# Reading a nanobody interface with UPF0102 protein FLP30_11870

The target is the UPF0102 protein FLP30_11870 from Acetobacter. The site we are looking at comprises a helical face, a neighboring strand and the loops around them.

Target sequence: MSRQREARGLKAYHDGVNAEEAACQILHAAGWRILLRRARTPRGEIDIVAQKETTISFIEVKKRRSSQSAAFSLSAKQSLRLFGAAECLLQHYGDWAYESLRFDLITLDDAGKHRWITDIIRQM

Starting nanobody (VHH) sequence: QLQLVESGGGLVQAGGSMRLSCAASGSISTDLMGWHRQAPGKQRELVAAIVGDIIDYDDSVKGRFTISRDNTKNTVYLQMNSLKVEDTAVYYCARHLMGRRPTTYWGQGTQVTVSS

Numbering runs sequentially along each chain, without an antibody scheme. All structures and binding outcomes here are computed rather than measured. Each round mutates the best design so far, the baseline, which is replaced only when a variant ranks above it.

## Round 1: D56L

With D56L, the binder is predicted to grip the target less well. Its Asp56, in CDR2, rests against target Ala76 and Lys77 and hydrogen-bonds to their backbone. Leucine cannot make those bonds, which may be why the variant has no reliable placement.

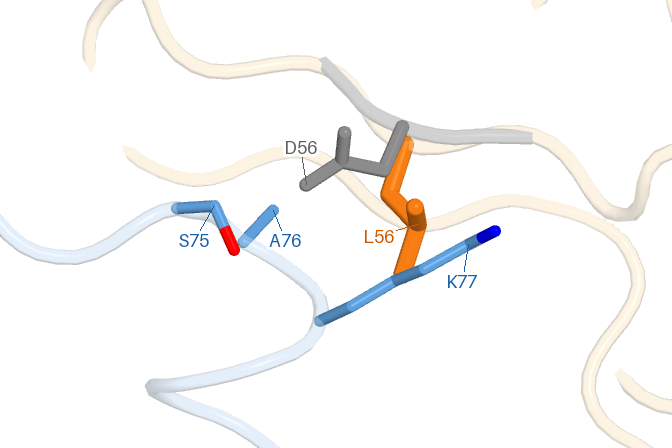
D56L overlaid on the baseline pose, with the old side chain gray, the new one orange, and target Ser75, Ala76 and Lys77 blue. These views use one predicted model apiece and draw its polar contacts as dashes; the discussion ignores those that don't recur across predictions.

## Round 2: A49S

The modeled complex suggests that A49S loosens binding. The binder's Ala49, also in CDR2, touches target Ala76, whereas the serine variant cannot be placed with confidence. A hydroxyl probably costs too much to strip of water at this nonpolar contact.

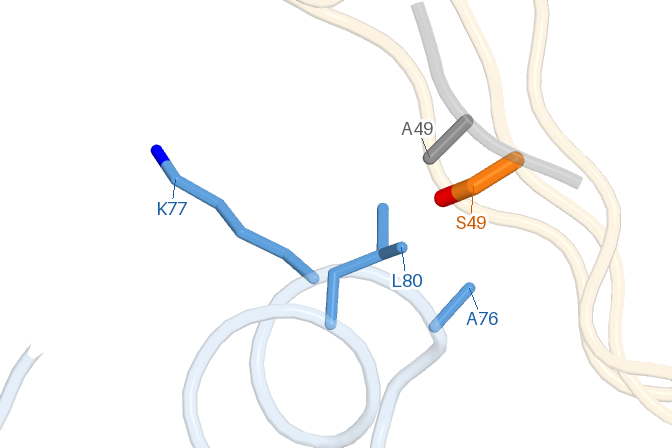
A49S beside target Ala76, Lys77 and Leu80.

## Round 3: I54R

Modeling suggests that the binder gains affinity with I54R. Its CDR2 Ile54 lies against target Ser75 and Ala76; arginine instead hydrogen-bonds to the backbone of target Leu74. Loops often leave backbone carbonyls available, and a long hydrogen-bond donor seems well suited to this one. I54R joins the baseline.

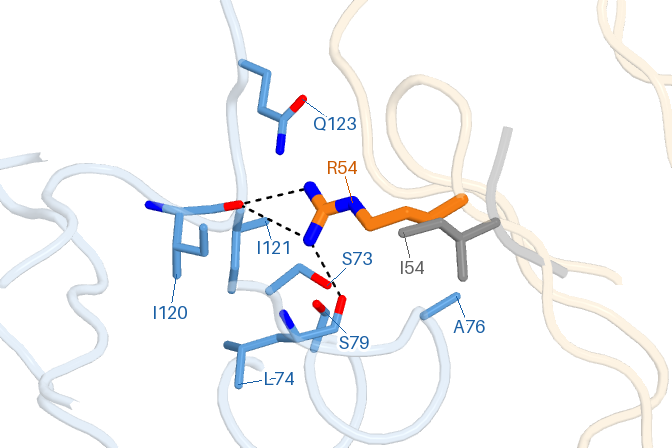
I54R among target residues including Leu74, Ala76 and Ile120.

## Round 4: T104R

With T104R, the predicted grip is about the same. The binder's Thr104, in CDR3, hydrogen-bonds to target Glu87 through side chain and backbone. Arginine gives up those bonds and brings a positive charge near target Arg43. That looks costly, so I infer that this spot contributes little. Threonine stays.

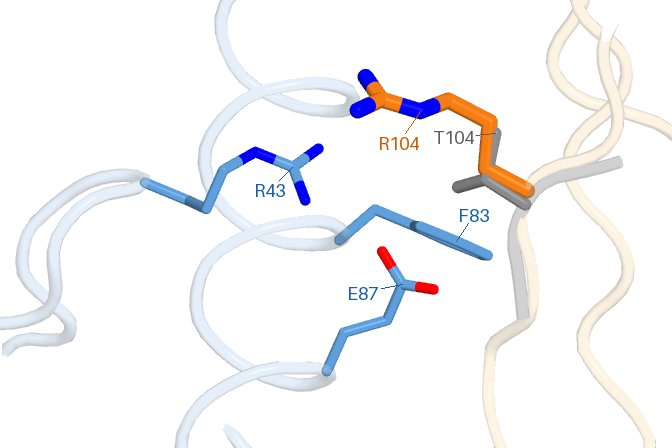
T104R with target Arg43, Phe83 and Glu87.

## Round 5: R54T

In the modeled complex, R54T loosens binding relative to the baseline. Threonine lies against target Ser75 and Ala76, much as isoleucine does, and is apparently too short to bond to the target's Leu74 backbone. Binder Thr104 also loses its bonds to target Glu87, though round 4 suggests that matters less.

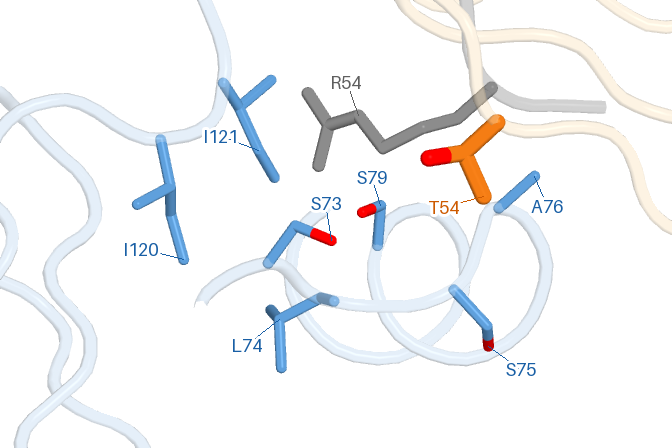
R54T near target Leu74, Ser75 and Ala76.

## Round 6: M98D

Upon M98D, the binder loses a great deal of predicted affinity. Its CDR3 Met98 nestles among target Phe83, Leu101 and Phe103, where helix meets strand. The aspartate variant finds no convincing binding mode, plausibly because a short, charged side chain is a poor match for this hydrophobic patch.

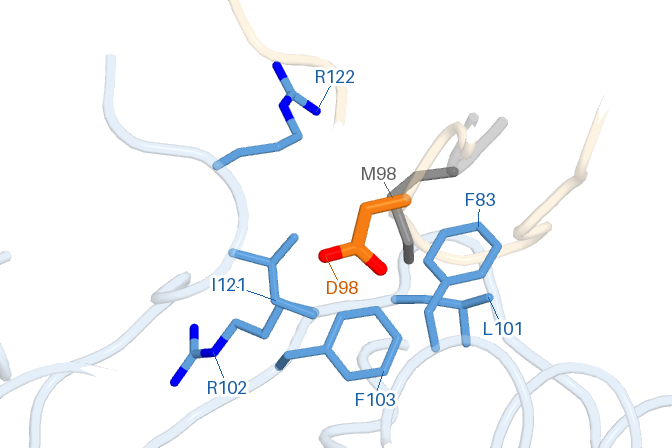
M98D overlaid on the baseline pose, near target Phe83, Leu101 and Phe103.

## Round 7: R54N

With R54N, the binder is expected to hold about as well as the baseline. Asparagine keeps the hydrogen bond to the target's Leu74 backbone and also bonds to target Ser73, while binder Thr104 again lets go of target Glu87. This suggests that backbone bonding matters more than charge at position 54. Arginine remains in the baseline.

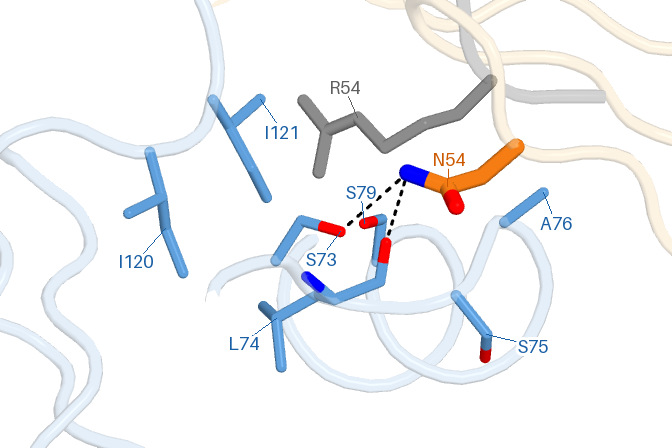
R54N with target Ser73, Leu74 and their neighbors.

## Round 8: H96V

The model suggests that H96V loosens binding sharply. The binder's His96, in CDR3, leans on Leu80 and Phe83 of the target helix; with valine, the binder's position is uncertain. A short, branched side chain probably cannot replace the reach and flat face of the ring.

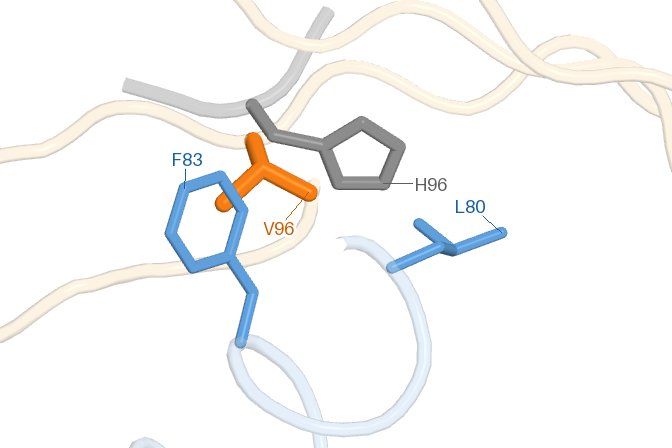
H96V opposite target Leu80 and Phe83.

## Round 9: D56W

Modeled affinity falls steeply with D56W. In this baseline, binder Asp56 hydrogen-bonds to target Ser75 as well as the Ala76 and Lys77 backbone, much like a carboxylate capping the start of a helix. Tryptophan yields no dependable pose, presumably because it removes that chemistry and adds bulk.

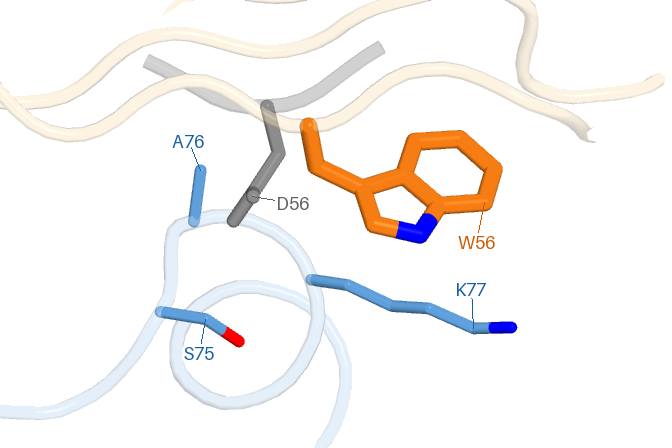
D56W beside target Ser75, Ala76 and Lys77.

## Round 10: D56G+H96L+T104E

With D56G+H96L+T104E, the predicted grip is far worse, and no trustworthy pose emerges. Glycine removes the carboxylate at the start of the target helix, leucine replaces the ring against target Leu80 and Phe83, and glutamate could repel target Glu87. Earlier rounds make the first two suspect, but their effects cannot be separated here.

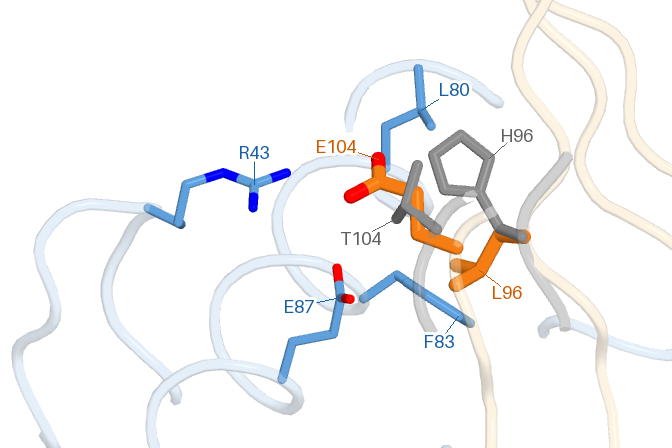
T104E and H96L overlaid on the baseline pose, with target Arg43, Leu80, Phe83 and Glu87.

## Round 11: R101P

The modeled complex suggests that R101P leaves binding essentially unchanged. The binder's CDR3 Arg101 contacts target Leu90 and bonds to its backbone, while proline only grazes target Tyr98. Binder Arg100 gains contact with target Tyr98 and Glu99 as binder Pro102 withdraws from target Ala86 and Glu87. These shifts may cancel, and the mutation is not kept.

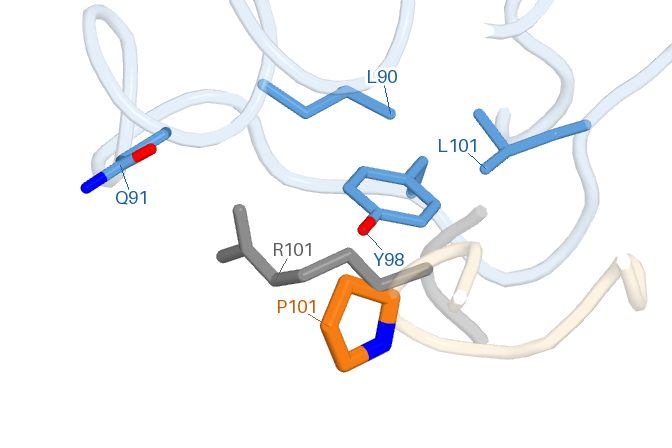
R101P with target Leu90, Gln91, Tyr98 and Leu101.

## Round 12: L32V

Upon L32V, the binder loses much of its computed affinity. Its CDR1 Leu32 touches target Ser79, Leu80 and Phe83, and the valine variant has no well-defined placement. Branching next to the backbone may fit poorly here or disturb the loop, though that is only a guess.

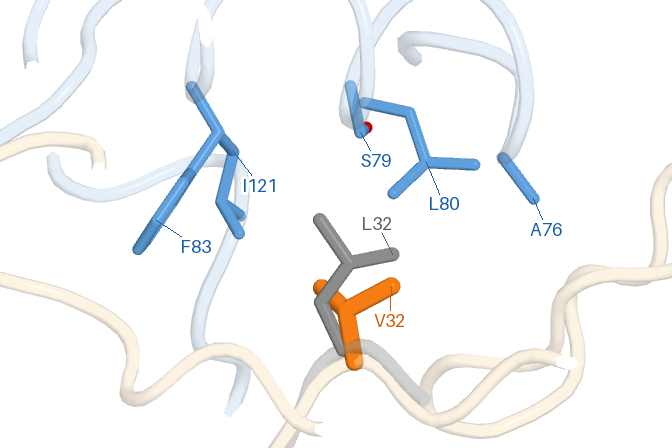
L32V overlaid on the baseline pose, near target Ser79, Leu80 and Phe83.

## Round 13: T30I

With T30I, the modeled grip is about the same. Either side chain at this CDR1 position rests against target Met124, so extra hydrophobicity seems to buy little. Elsewhere, binder Pro102 loses contact with target Ala86. The baseline keeps threonine.

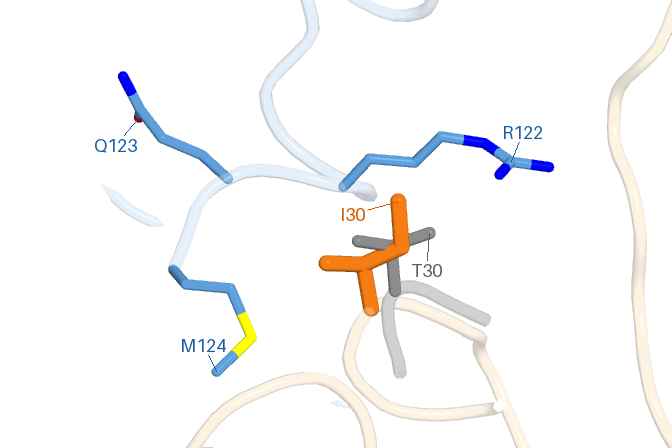
T30I beside target Arg122, Gln123 and Met124.

## Round 14: A49F+M98I+P102N

The model suggests that A49F+M98I+P102N greatly loosens binding, leaving the pose unresolved. Phenylalanine may crowd target Ala76 and Leu80, isoleucine reshapes the contact with the hydrophobic patch, and asparagine puts a polar group where proline meets target Phe83, Ala86, Glu87 and Leu90. Any of them could be responsible.

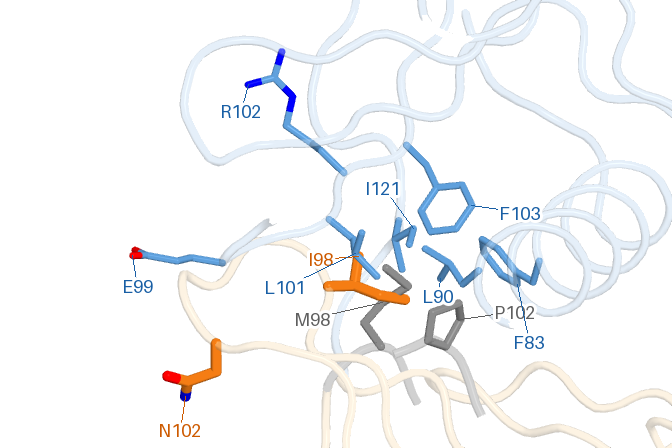
M98I and P102N near target Phe83, Leu90, Leu101 and Phe103.

## Round 15: L97R

Modeling suggests that the binder gains affinity with L97R. Both leucine and arginine at this CDR3 position merely brush target Phe83. Meanwhile, binder Leu32 loses contact with target Phe83, and binder Met98 with target Leu101. The contacts do not explain the gain, but L97R is carried forward alongside I54R.

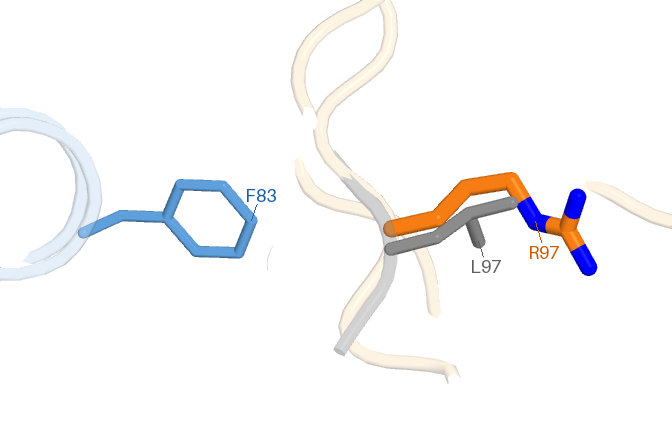
L97R beside target Phe83.

## Round 16: L32N+M33L+P102L

With L32N+M33L+P102L, the binder is predicted to grip better. Its Leu102 keeps proline's contacts with target Phe83, Ala86, Glu87 and Leu90 and extends to Leu101 and Phe103 on the target strand. In CDR1, Asn32 trades leucine's packing against target Ser79 and Leu80 for glancing contacts with target Leu80 and Ile121 through Gln123. Binder Leu33 skims target Leu80, where methionine makes no steady contact.

The surrounding interface shifts too. Binder Asp31 gains a hydrogen bond to target Gln123, and binder Ala49 and Val51 pick up target Leu80 and Ser79, respectively. Binder Asp56 loses its bonds to the target backbone, and binder Tyr57 its backbone bond to target Lys77. Fuller coverage of the hydrophobic patch is a plausible explanation, but no mutation is isolated. All three enter the baseline.

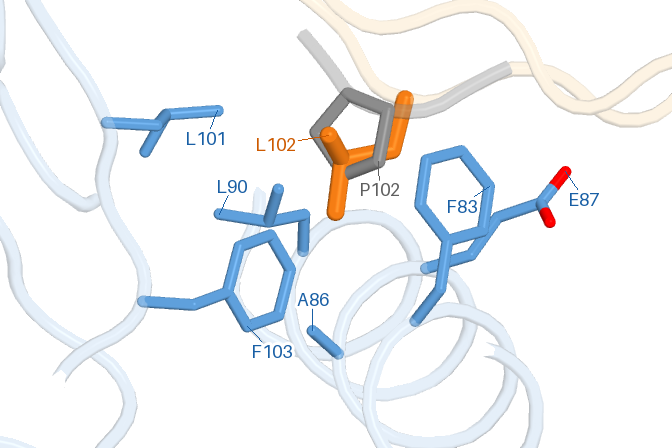
P102L with target Phe83, Ala86, Glu87, Leu90, Leu101 and Phe103.

## Round 17: A49Y

The modeled complex suggests that A49Y loosens binding severely. Alanine touches target Ala76 and Leu80, whereas tyrosine retains only Ala76. Binder Thr30, Asp31 and Val51 lose their contacts with target Met124, Gln123 and Ala76, respectively. New interactions from binder Leu46 and Asp56 to target Ala76, and from binder Met98 to target Phe83, do not compensate. The ring probably levers the binder out of position.

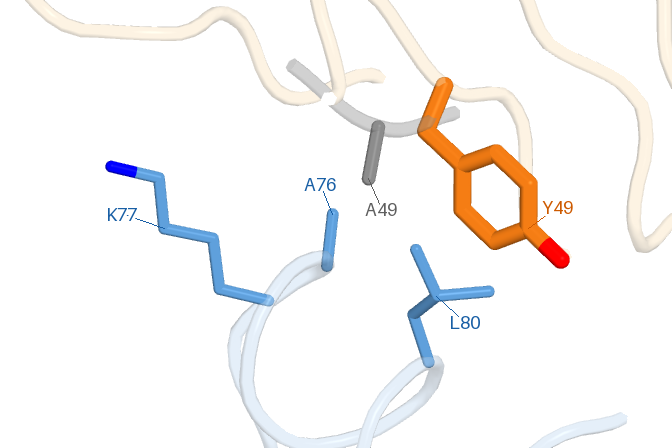
A49Y beside target Ala76, Lys77 and Leu80.

## Round 18: R54F

Upon R54F, the binder loses predicted affinity. Its Arg54 now hydrogen-bonds to the backbone of target Leu74 and Ile120, while phenylalanine only brushes target Ala76. The ring has no donor, which fits the idea that this position works by bonding to the target backbone.

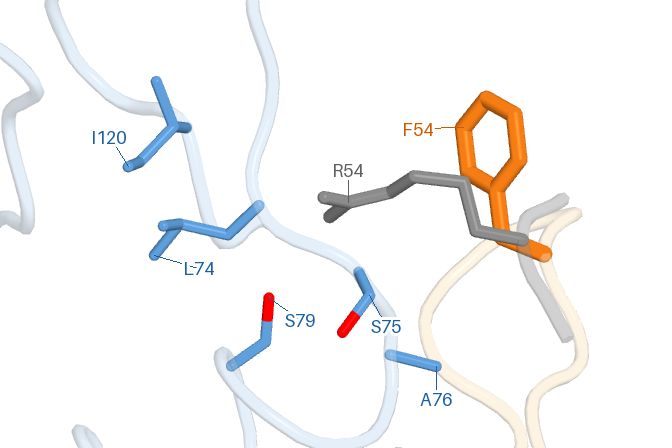
R54F near target Leu74, Ala76 and Ile120.

## Round 19: A49Q

With A49Q, the computed grip is far worse. Alanine's methyl sits against target Ala76 and Leu80, and the glutamine variant cannot be positioned reliably. Taken with serine and tyrosine, this points to a tight, nonpolar space.

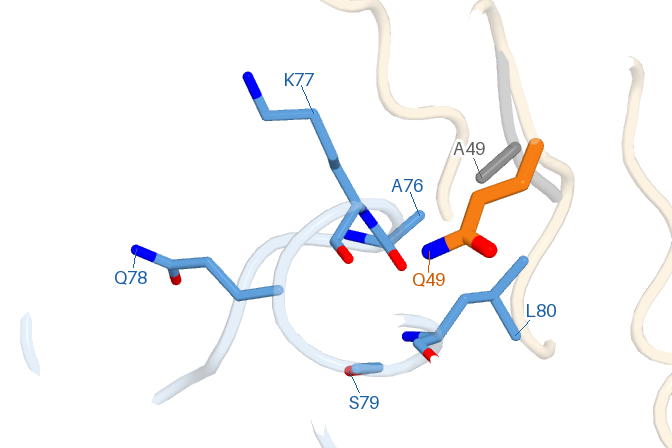
A49Q overlaid on the baseline pose, with target Ala76 through Leu80.

## The resulting design

The best design is the round 16 variant, carrying L32N+M33L+I54R+L97R+P102L. Its predicted binding is far better than the starting design's, although confidence in the modeled interface is only moderate.

Final sequence: QLQLVESGGGLVQAGGSMRLSCAASGSISTDNLGWHRQAPGKQRELVAAIVGDRIDYDDSVKGRFTISRDNTKNTVYLQMNSLKVEDTAVYYCARHRMGRRLTTYWGQGTQVTVSS

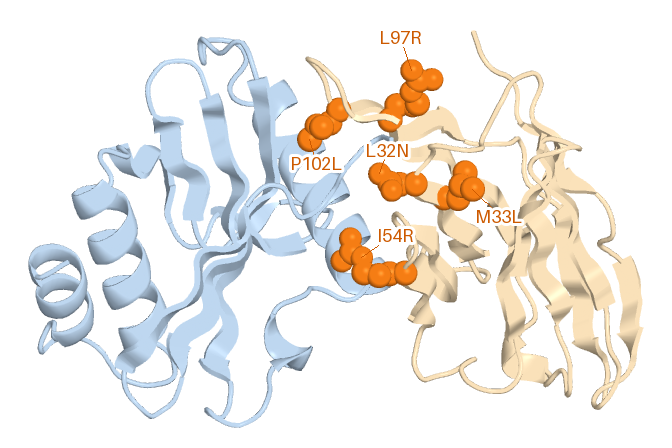
The whole final complex, with the target pale blue, the binder pale orange and side chains that differ from the start as orange spheres.

## What this target wants from a binder

The predictions favor a CDR3 that covers the hydrophobic surface formed by target Leu80, Phe83, Leu101 and Phe103. Binder His96 supplies a ring against the helix, and Met98 a flexible, nonpolar chain against the strand. Binder Leu102 spans both, though its benefit is seen only together with Asn32 and Leu33. Arginine is favored at binder position 97 for reasons the contacts leave open.

Around the start of the target helix, the predictions favor a close-fitting CDR2: a small alanine at 49, aspartate at 56, and a donor at 54 that reaches the target's Leu74 backbone, either arginine or asparagine. Binder positions 30, 101 and 104 tolerate the single substitutions tried.

On the binder, the models argue against bulk or polarity at 49, side chains at 54 that cannot bond to the target backbone, large hydrophobic residues at 56, valine at 32 or 96, and a negative charge at 98.